Student: The target is an SCP2 domain-containing protein from unclassified Chloroflexota, possibly just one domain of it: MPYFRDTAHFYETVGALMDRAKNDPHVGPKIAKSGLIIQFQYHKPEAVTTINAKDKPSQPGTFLDIIHGPTALKPDIEMSMEADTANLFWNKKINLAAAIAKGQIKIKGSLPKVLALLPAIEPLYTQYRALLKEKGYEDLIVK

The starting nanobody, numbered sequentially along its chain, is: QVQLQESGGGLVQPGGSLRLSCAASGTGSLSSRVGWYRQAPGKERELVASIFSSGLTYYAESVEGRFTISRDNVKNTLYLQMNSLKPEDTAMYYCRDMFDFSWGQGTQVTVSS

Predicted complex (target, then binder):
């Protein structure tokens, strides 16, 4: 049974978590130091989210830009997965390296640079659960 | 892995039309997101248009209103209808599976009087 009803539901949850990261004082600066444009592509439902940590942020008080939907930006790293895989990842049910090795998550670009970001995003796991409760999406929490 | 083969390029006068095709084969079908890129001499490869399996499309500003991307999930084929062609559309055009990150070999489009 798929976790997400549609693209809007995915953006309201996983997308919104990314939106929080852009001005989070613990996560944002660490992702910004990467200097990368990273694009995540999803299906079932279809969605795309781009982190721009390469260019100067467009909004005051943010450390990076988050763009939902198609964009002309040229990513340094591209990743693709089912939307359900993203939910499992943010519920700490997916080891990133293992998922890539077995083809569950596909990557184009530097795997070591992506893996180096894992410590920086650690606070987002708890924030995801909190976000799901705040928005009434407790059915996406995986024990 | 999907294998992609483009066709339909050629020489056309300004104002003319071409329809590009990209046939997918191999172990899979067209993915959830596929698109057309182009590379003019001395330029970087750029995204021209993309389409999700749902039918949601994206067009670069330079081609919006002139180009139409479409897909046939039964024939496993991606299309680019190019109308009102201009000399600046001259480029090698590539089909890409944007989920699998596979590229076709390209088809040349030349717009010249």
């Amino acid at each position: 049974m798929p976790y997400f009803r549609d693209t809007a539901h995915f953006y309201e949850t996983v997308g919104a978590l990314m939106d929080r990261a852009k001005n989070d004082p613990h996560v944002g600066p660490k992702i910004a130091k990467s200097g990368l444009i990273i694009q995540f592509q999803y299906h079932k439902p279809e969605a795309v989210t781009t982190i721009n940590a390469k260019d100067k942020p467009s909004q005051p008080g943010t450390f990076l830009d988050i763009i939902h939907g198609p964009t002309a930006l040229k990513p340094d790293i591209e990743m693709s997965m089912e939307a359900d895989t993203a939910n499992l990842f943010w519920n700490k049910k997916i080891n990133l390296a293992a998922a890539i090795a077995k083809g569950q998550i596909k990557i184009k670009g530097s795997l070591p640079k992506v893996l180096a970001l894992l410590p920086a995003i650690e606070p987002l796991y708890t924030q995801y659960r909190a976000l799901l409760k705040e928005k009434g999406y407790e059915d996406l929490i995986v024990k | 892995q999907v294998q992609l083969q483009e066709s339909g390029g050629g020489l056309v006068q300004p104002g003319g039309s071409l329809r590009l095709s990209c046939a997918a084969s191999g172990t899979g079908s067209l993915s959830s997101r596929v698109g057309w890129y182009r590379q003019a001499p001395g330029k970087e490869r750029e995204l021209v248009a993309s389409i999700f399996s749902s039918g949601l499309t994206y067009y670069a500003e330079s081609v919006e209103g002139r180009f139409t991307i479409s897909r046939d999930n039964v024939k496993n084929t991606l299309y680019l209808q190019m109308n009102s062609l201009k000399p600046e559309d001259t480029a090698m055009y590539y089909c890409r599976d944007m989920f699998d990150f596979s590229w076709g070999q390209g088809t040349q489009v030349t717009v010249s009087s």

Tutor: All structures and effects here come from comparing computed models of the interface, not from measurements.

Student: What consequence does M98L have for binding?

Tutor: Binding is predicted to become much weaker. The binder's Met98, in CDR3, makes a backbone hydrogen bond to the target's Gln41, whereas the leucine variant has no reliable docked position. Leucine has the same backbone groups, so that bond alone doesn't explain the result. Its branched side chain may fit poorly here.

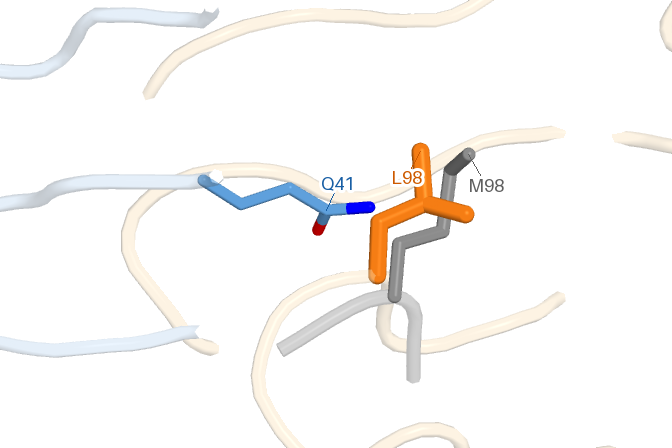
M98L beside the target's Gln41, with the old side chain gray, the new one orange and target residues blue, as in every close-up. These views use one predicted model apiece and draw its polar contacts as dashes; the discussion ignores those that don't recur across predictions.

Student: What's the verdict on F99P: tighter, looser or the same?

Tutor: Far looser, in the prediction. The binder's Phe99, also in CDR3, rests against the target's Tyr42, His43, Ser80 and Met81 and forms a backbone hydrogen bond with Ser80. The proline variant cannot be placed with confidence. Proline lacks both the aromatic ring and a backbone NH, so it plausibly disrupts packing and hydrogen bonding together.

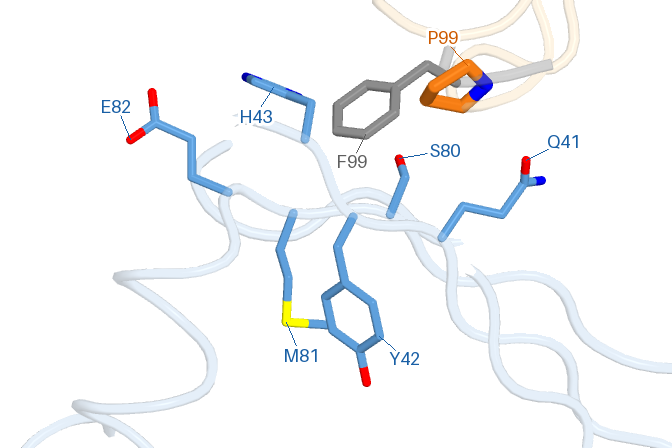
F99P overlaid on the earlier pose, near the target's Tyr42, His43, Ser80 and Met81.

Student: What outcome would you anticipate from R33V?

Tutor: A large decline in predicted binding. Arg33, in the binder's CDR1, hydrogen-bonds to the target's Gln41, and with valine no convincing complex emerges. A short, nonpolar side chain probably cannot stand in for arginine's long reach and hydrogen bond donors.

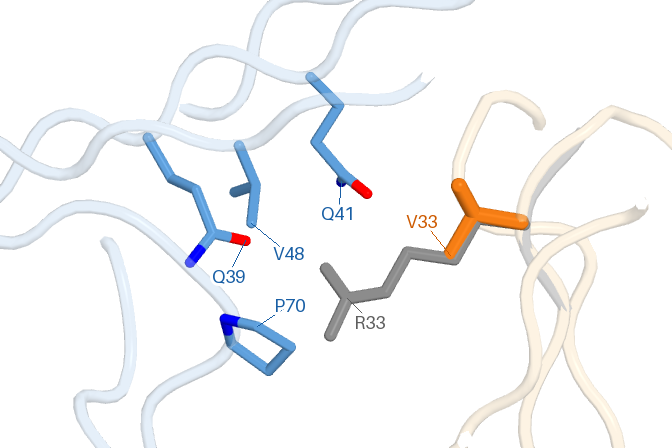
R33V overlaid on the earlier pose, near the target's Gln39, Gln41 and Val48.

Student: Which binds more tightly, the Y58F variant or the best design so far?

Tutor: The Y58F variant is predicted to, so it is carried forward. Tyr58, in the binder's CDR2, lies against Pro70 and Thr71 in a target loop. Phenylalanine keeps both contacts and adds Ala72, suggesting that this fairly nonpolar patch suits a ring without the hydroxyl. Elsewhere, the binder's Arg33 now leans against the target's Gln41, while the binder's Ser54 loses its backbone hydrogen bond to the target's Glu46.

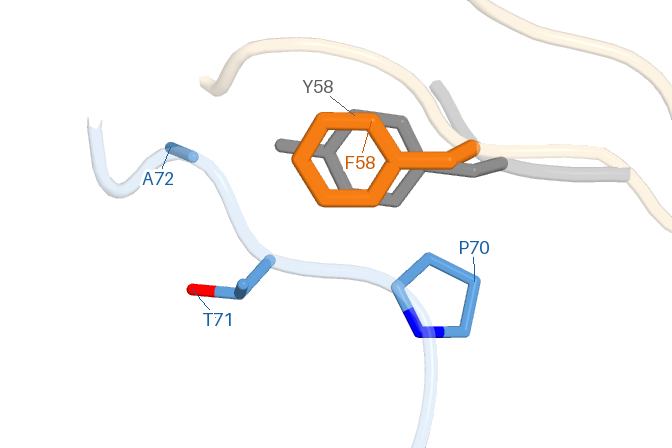
Y58F beside the target's Pro70, Thr71 and Ala72.

Student: How does R96V affect binding?

Tutor: The modelled binding becomes much weaker. The binder's Arg96, in CDR3, forms a salt bridge with Glu78 on a target strand. Valine has no charge to offer that carboxylate, which may be why the variant finds no dependable pose.

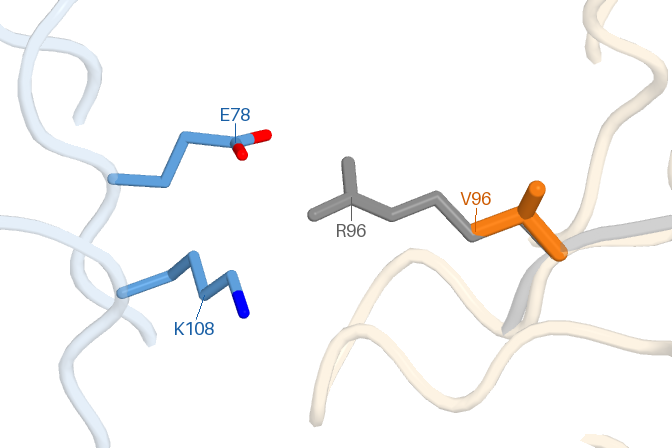
R96V overlaid on the earlier pose, near the target's Glu78 and Lys108.

Student: Is binding tighter, looser or the same with R33A?

Tutor: It is expected to be far looser. The binder's Arg33 both hydrogen-bonds to the target's Gln41 and presses against it, while the alanine variant cannot be docked reliably. Since valine fares as badly, the likely problem is losing arginine's length and polar tip.

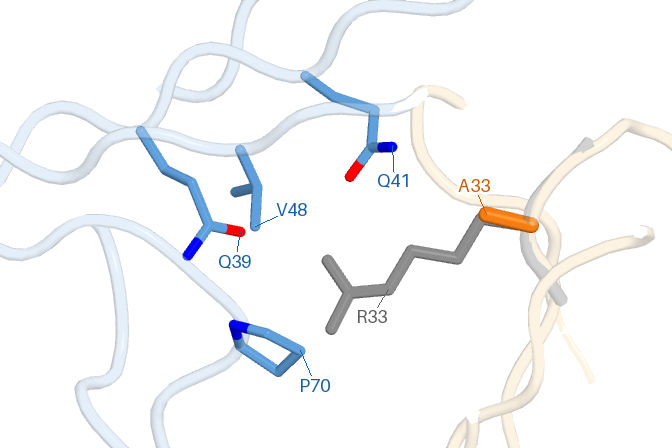
R33A overlaid on the earlier pose, near the target's Gln39, Gln41 and Val48.

Student: What would you expect if I tried F99W?

Tutor: Essentially no change in predicted binding, so the binder keeps Phe99. By now that ring touches the target's Gln41, Tyr42, His43, Ser80 and Met81. Tryptophan retains all of these and the backbone bond to Ser80, and also reaches the target's Lys106. The binder's Phe52 gains contact with the target's Val48, and Ser54 recovers its backbone bond to the target's Glu46. The site seems to accept either aromatic ring, but the extra contacts bring no clear benefit.

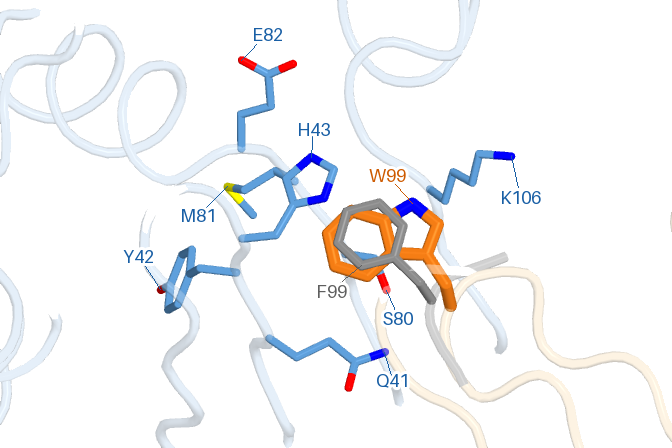
F99W among the target's Gln41, Tyr42, His43, Ser80, Met81 and Lys106.

Student: How does the M98I variant compare with the best design so far?

Tutor: The M98I variant has the tighter predicted binding and becomes the best design so far. The binder's Met98 has come to only graze the target's Gln41, and isoleucine restores the backbone hydrogen bond. The binder also gains a hydrogen bond from Arg33 to the target's Gln39, contact between Phe52 and the target's Val48, and a salt bridge from Asp100 to the target's Lys106. Arg33 no longer packs against Gln41.

Isoleucine branches right next to the backbone and favors an extended conformation. That may hold CDR3 in a shape suited to the target's strands, in a way leucine does not.

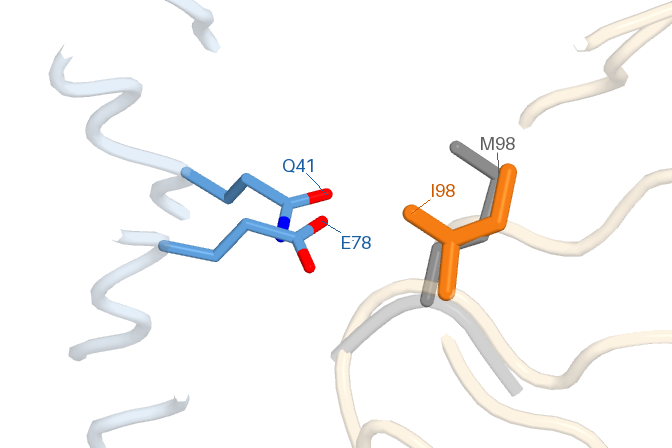
M98I beside the target's Gln41 and Glu78.

Student: What does D100W do to binding?

Tutor: It makes predicted binding much weaker. Asp100, in the binder's CDR3, has that salt bridge to the target's Lys106, and the tryptophan variant yields no trustworthy arrangement. The replacement removes a negative charge and adds considerable bulk, and either could be responsible.

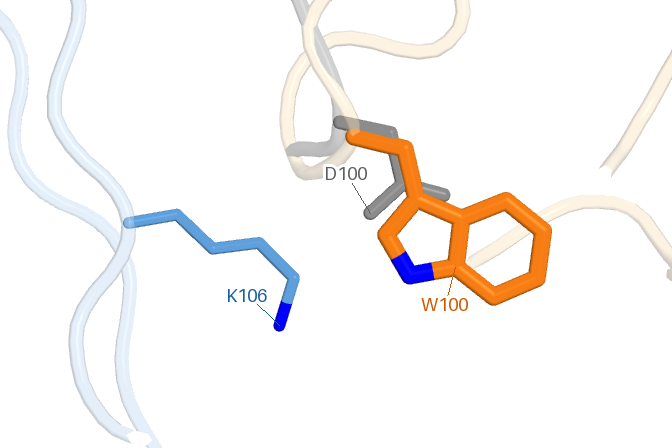
D100W beside the target's Lys106.

Student: And your verdict on S32H?

Tutor: About the same computed binding, so Ser32 stays. This CDR1 residue of the binder only brushes the target's His43 and Glu46. Histidine sits against His43 and hydrogen-bonds to it, yet the design does no better overall. The position seems to have room for a larger side chain without depending on one.

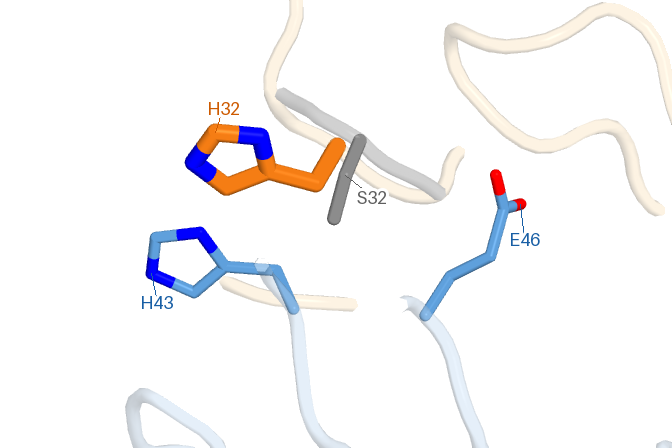
S32H beside the target's His43 and Glu46.

Student: What do you anticipate for F52R?

Tutor: A steep decline in modelled binding. Phe52, in the binder's CDR2, lies across the target's Glu46, Val48 and Pro70. With arginine, the binder's placement becomes uncertain. Although a positive charge might seem suited to Glu46, the valine and proline probably need the ring's nonpolar face.

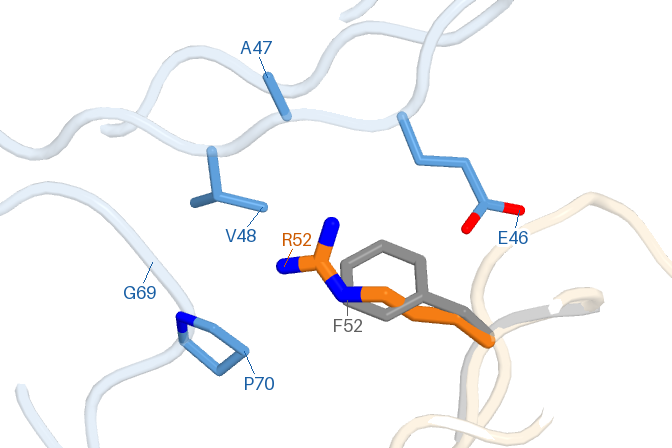
F52R overlaid on the earlier pose, near the target's Glu46, Val48 and Pro70.

Student: Between the I98L variant and the best design so far, which binds more tightly?

Tutor: The best design so far, by a wide predicted margin. The binder's Ile98 holds the backbone hydrogen bond to the target's Gln41, and leucine again leaves no credible pose. The two residues are isomers, so shape seems to matter more than size or hydrophobicity. Unbranched methionine is tolerated, which suggests that leucine's fork, one carbon farther out than isoleucine's, is the difficulty.

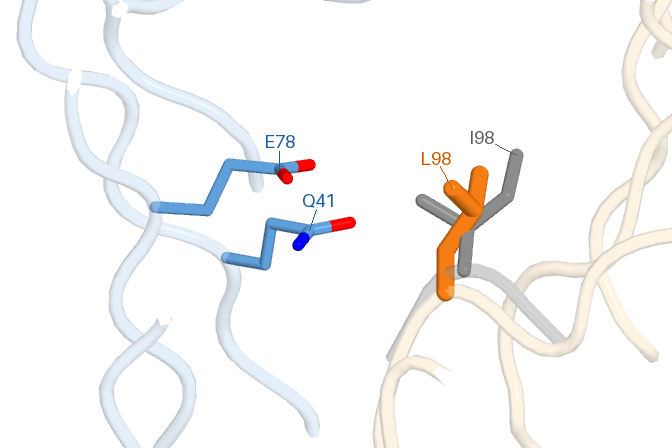
I98L overlaid on the earlier pose, near the target's Gln41 and Glu78.

Student: What is the consequence of F101D?

Tutor: Binding is expected to weaken greatly. The binder's Phe101, in CDR3, nestles against the target's Glu78, Met79, Lys106, Ile107 and Lys108, whereas the aspartate variant has no well-defined docking. Despite the nearby lysines, the site probably wants a broad nonpolar surface against the carbon portions of these residues. Aspartate could also repel Glu78.

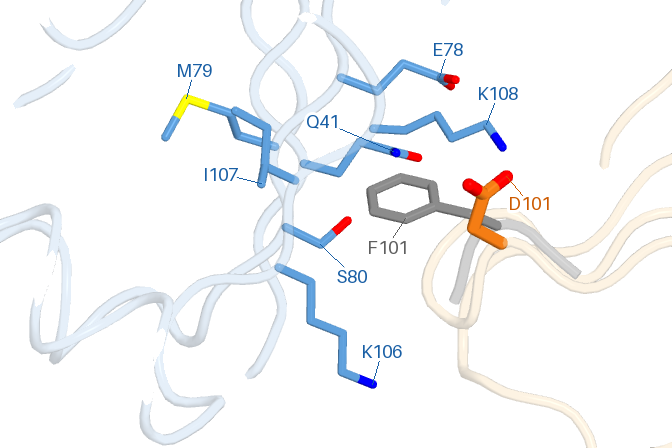
F101D overlaid on the earlier pose, near the target's Glu78, Met79, Lys106, Ile107 and Lys108.

Student: Does S54A come out tighter, looser or the same?

Tutor: Much looser, as predicted. Ser54, in the binder's CDR2, hydrogen-bonds to the target's Glu46, and the alanine variant cannot be positioned with any assurance. Alanine differs only in lacking the hydroxyl, so that small polar group appears to be an important anchor.

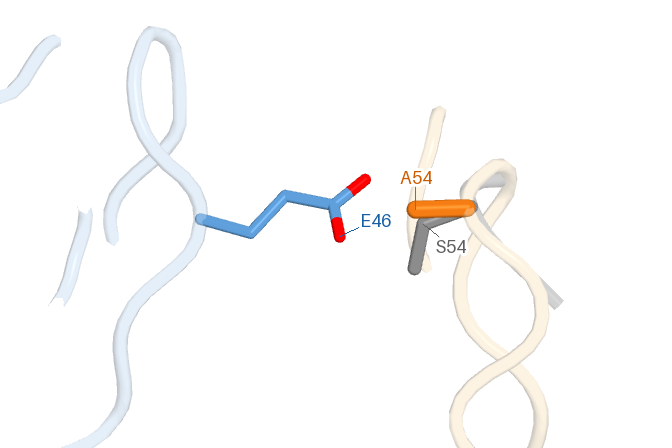
S54A overlaid on the earlier pose, near the target's Glu46.

Student: What outcome would you expect from S53R?

Tutor: An improvement in predicted binding, and the replacement is kept. Ser53, in the binder's CDR2, hydrogen-bonds to the target's Glu46, while Arg53 bonds to it through the backbone. A positive charge near the glutamate may help, but no salt bridge appears, so the contacts don't fully explain the gain.

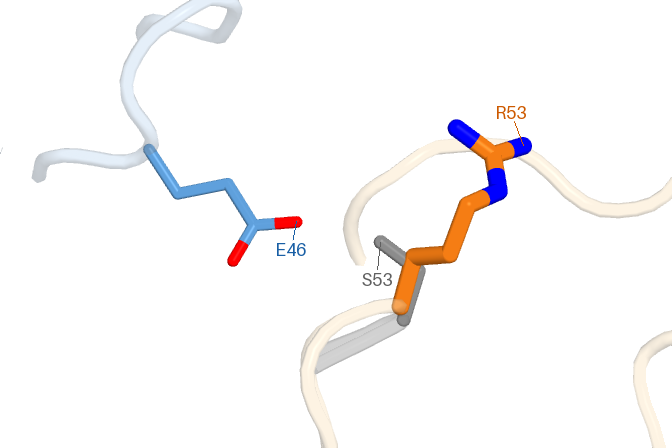
S53R beside the target's Glu46.

Student: Which design is best overall?

Tutor: The one combining Y58F, M98I and S53R. Its predicted binding is far better than the starting design's, though the modelled interface is only moderately confident. Its sequence is: QVQLQESGGGLVQPGGSLRLSCAASGTGSLSSRVGWYRQAPGKERELVASIFRSGLTFYAESVEGRFTISRDNVKNTLYLQMNSLKPEDTAMYYCRDIFDFSWGQGTQVTVSS

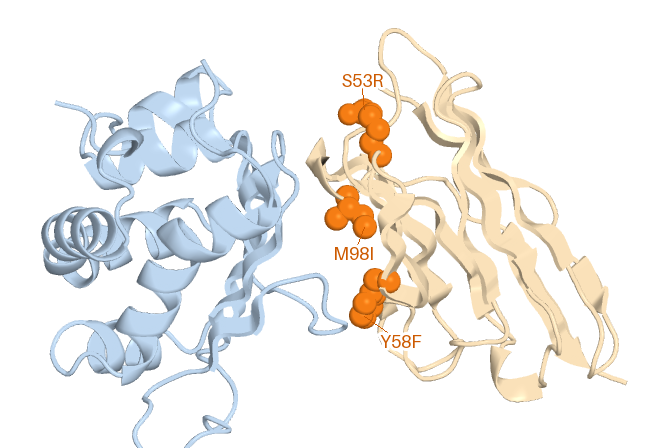
The whole final complex, with the target pale blue, the binder pale orange and the side chains that differ from the start as orange spheres.

Student: So what does this target want from a binder?

Tutor: The predictions favor a CDR3 that meets the target's strands with backbone hydrogen bonds, aromatic rings and paired charges. They prefer isoleucine at binder position 98, beside the target's Gln41, phenylalanine or tryptophan at 99, by the target's Ser80, and phenylalanine at 101. The binder's Arg96 and Asp100 complement the target's Glu78 and Lys106, and Arg33 supplies a long hydrogen bond donor for Gln41.

In CDR2, they favor phenylalanine at 52 and 58, against the target's Val48 and its Pro70 loop, with Arg53 and the Ser54 hydroxyl by the target's Glu46. Binder position 32 accepts serine or histidine. The framework's Glu44 also forms a salt bridge with the target's Lys74, but no variant tests its importance.

The predictions argue against leucine at 98, proline at 99, tryptophan at 100, charged replacements for the rings at 52 and 101, and small nonpolar side chains at 33, 54 or 96.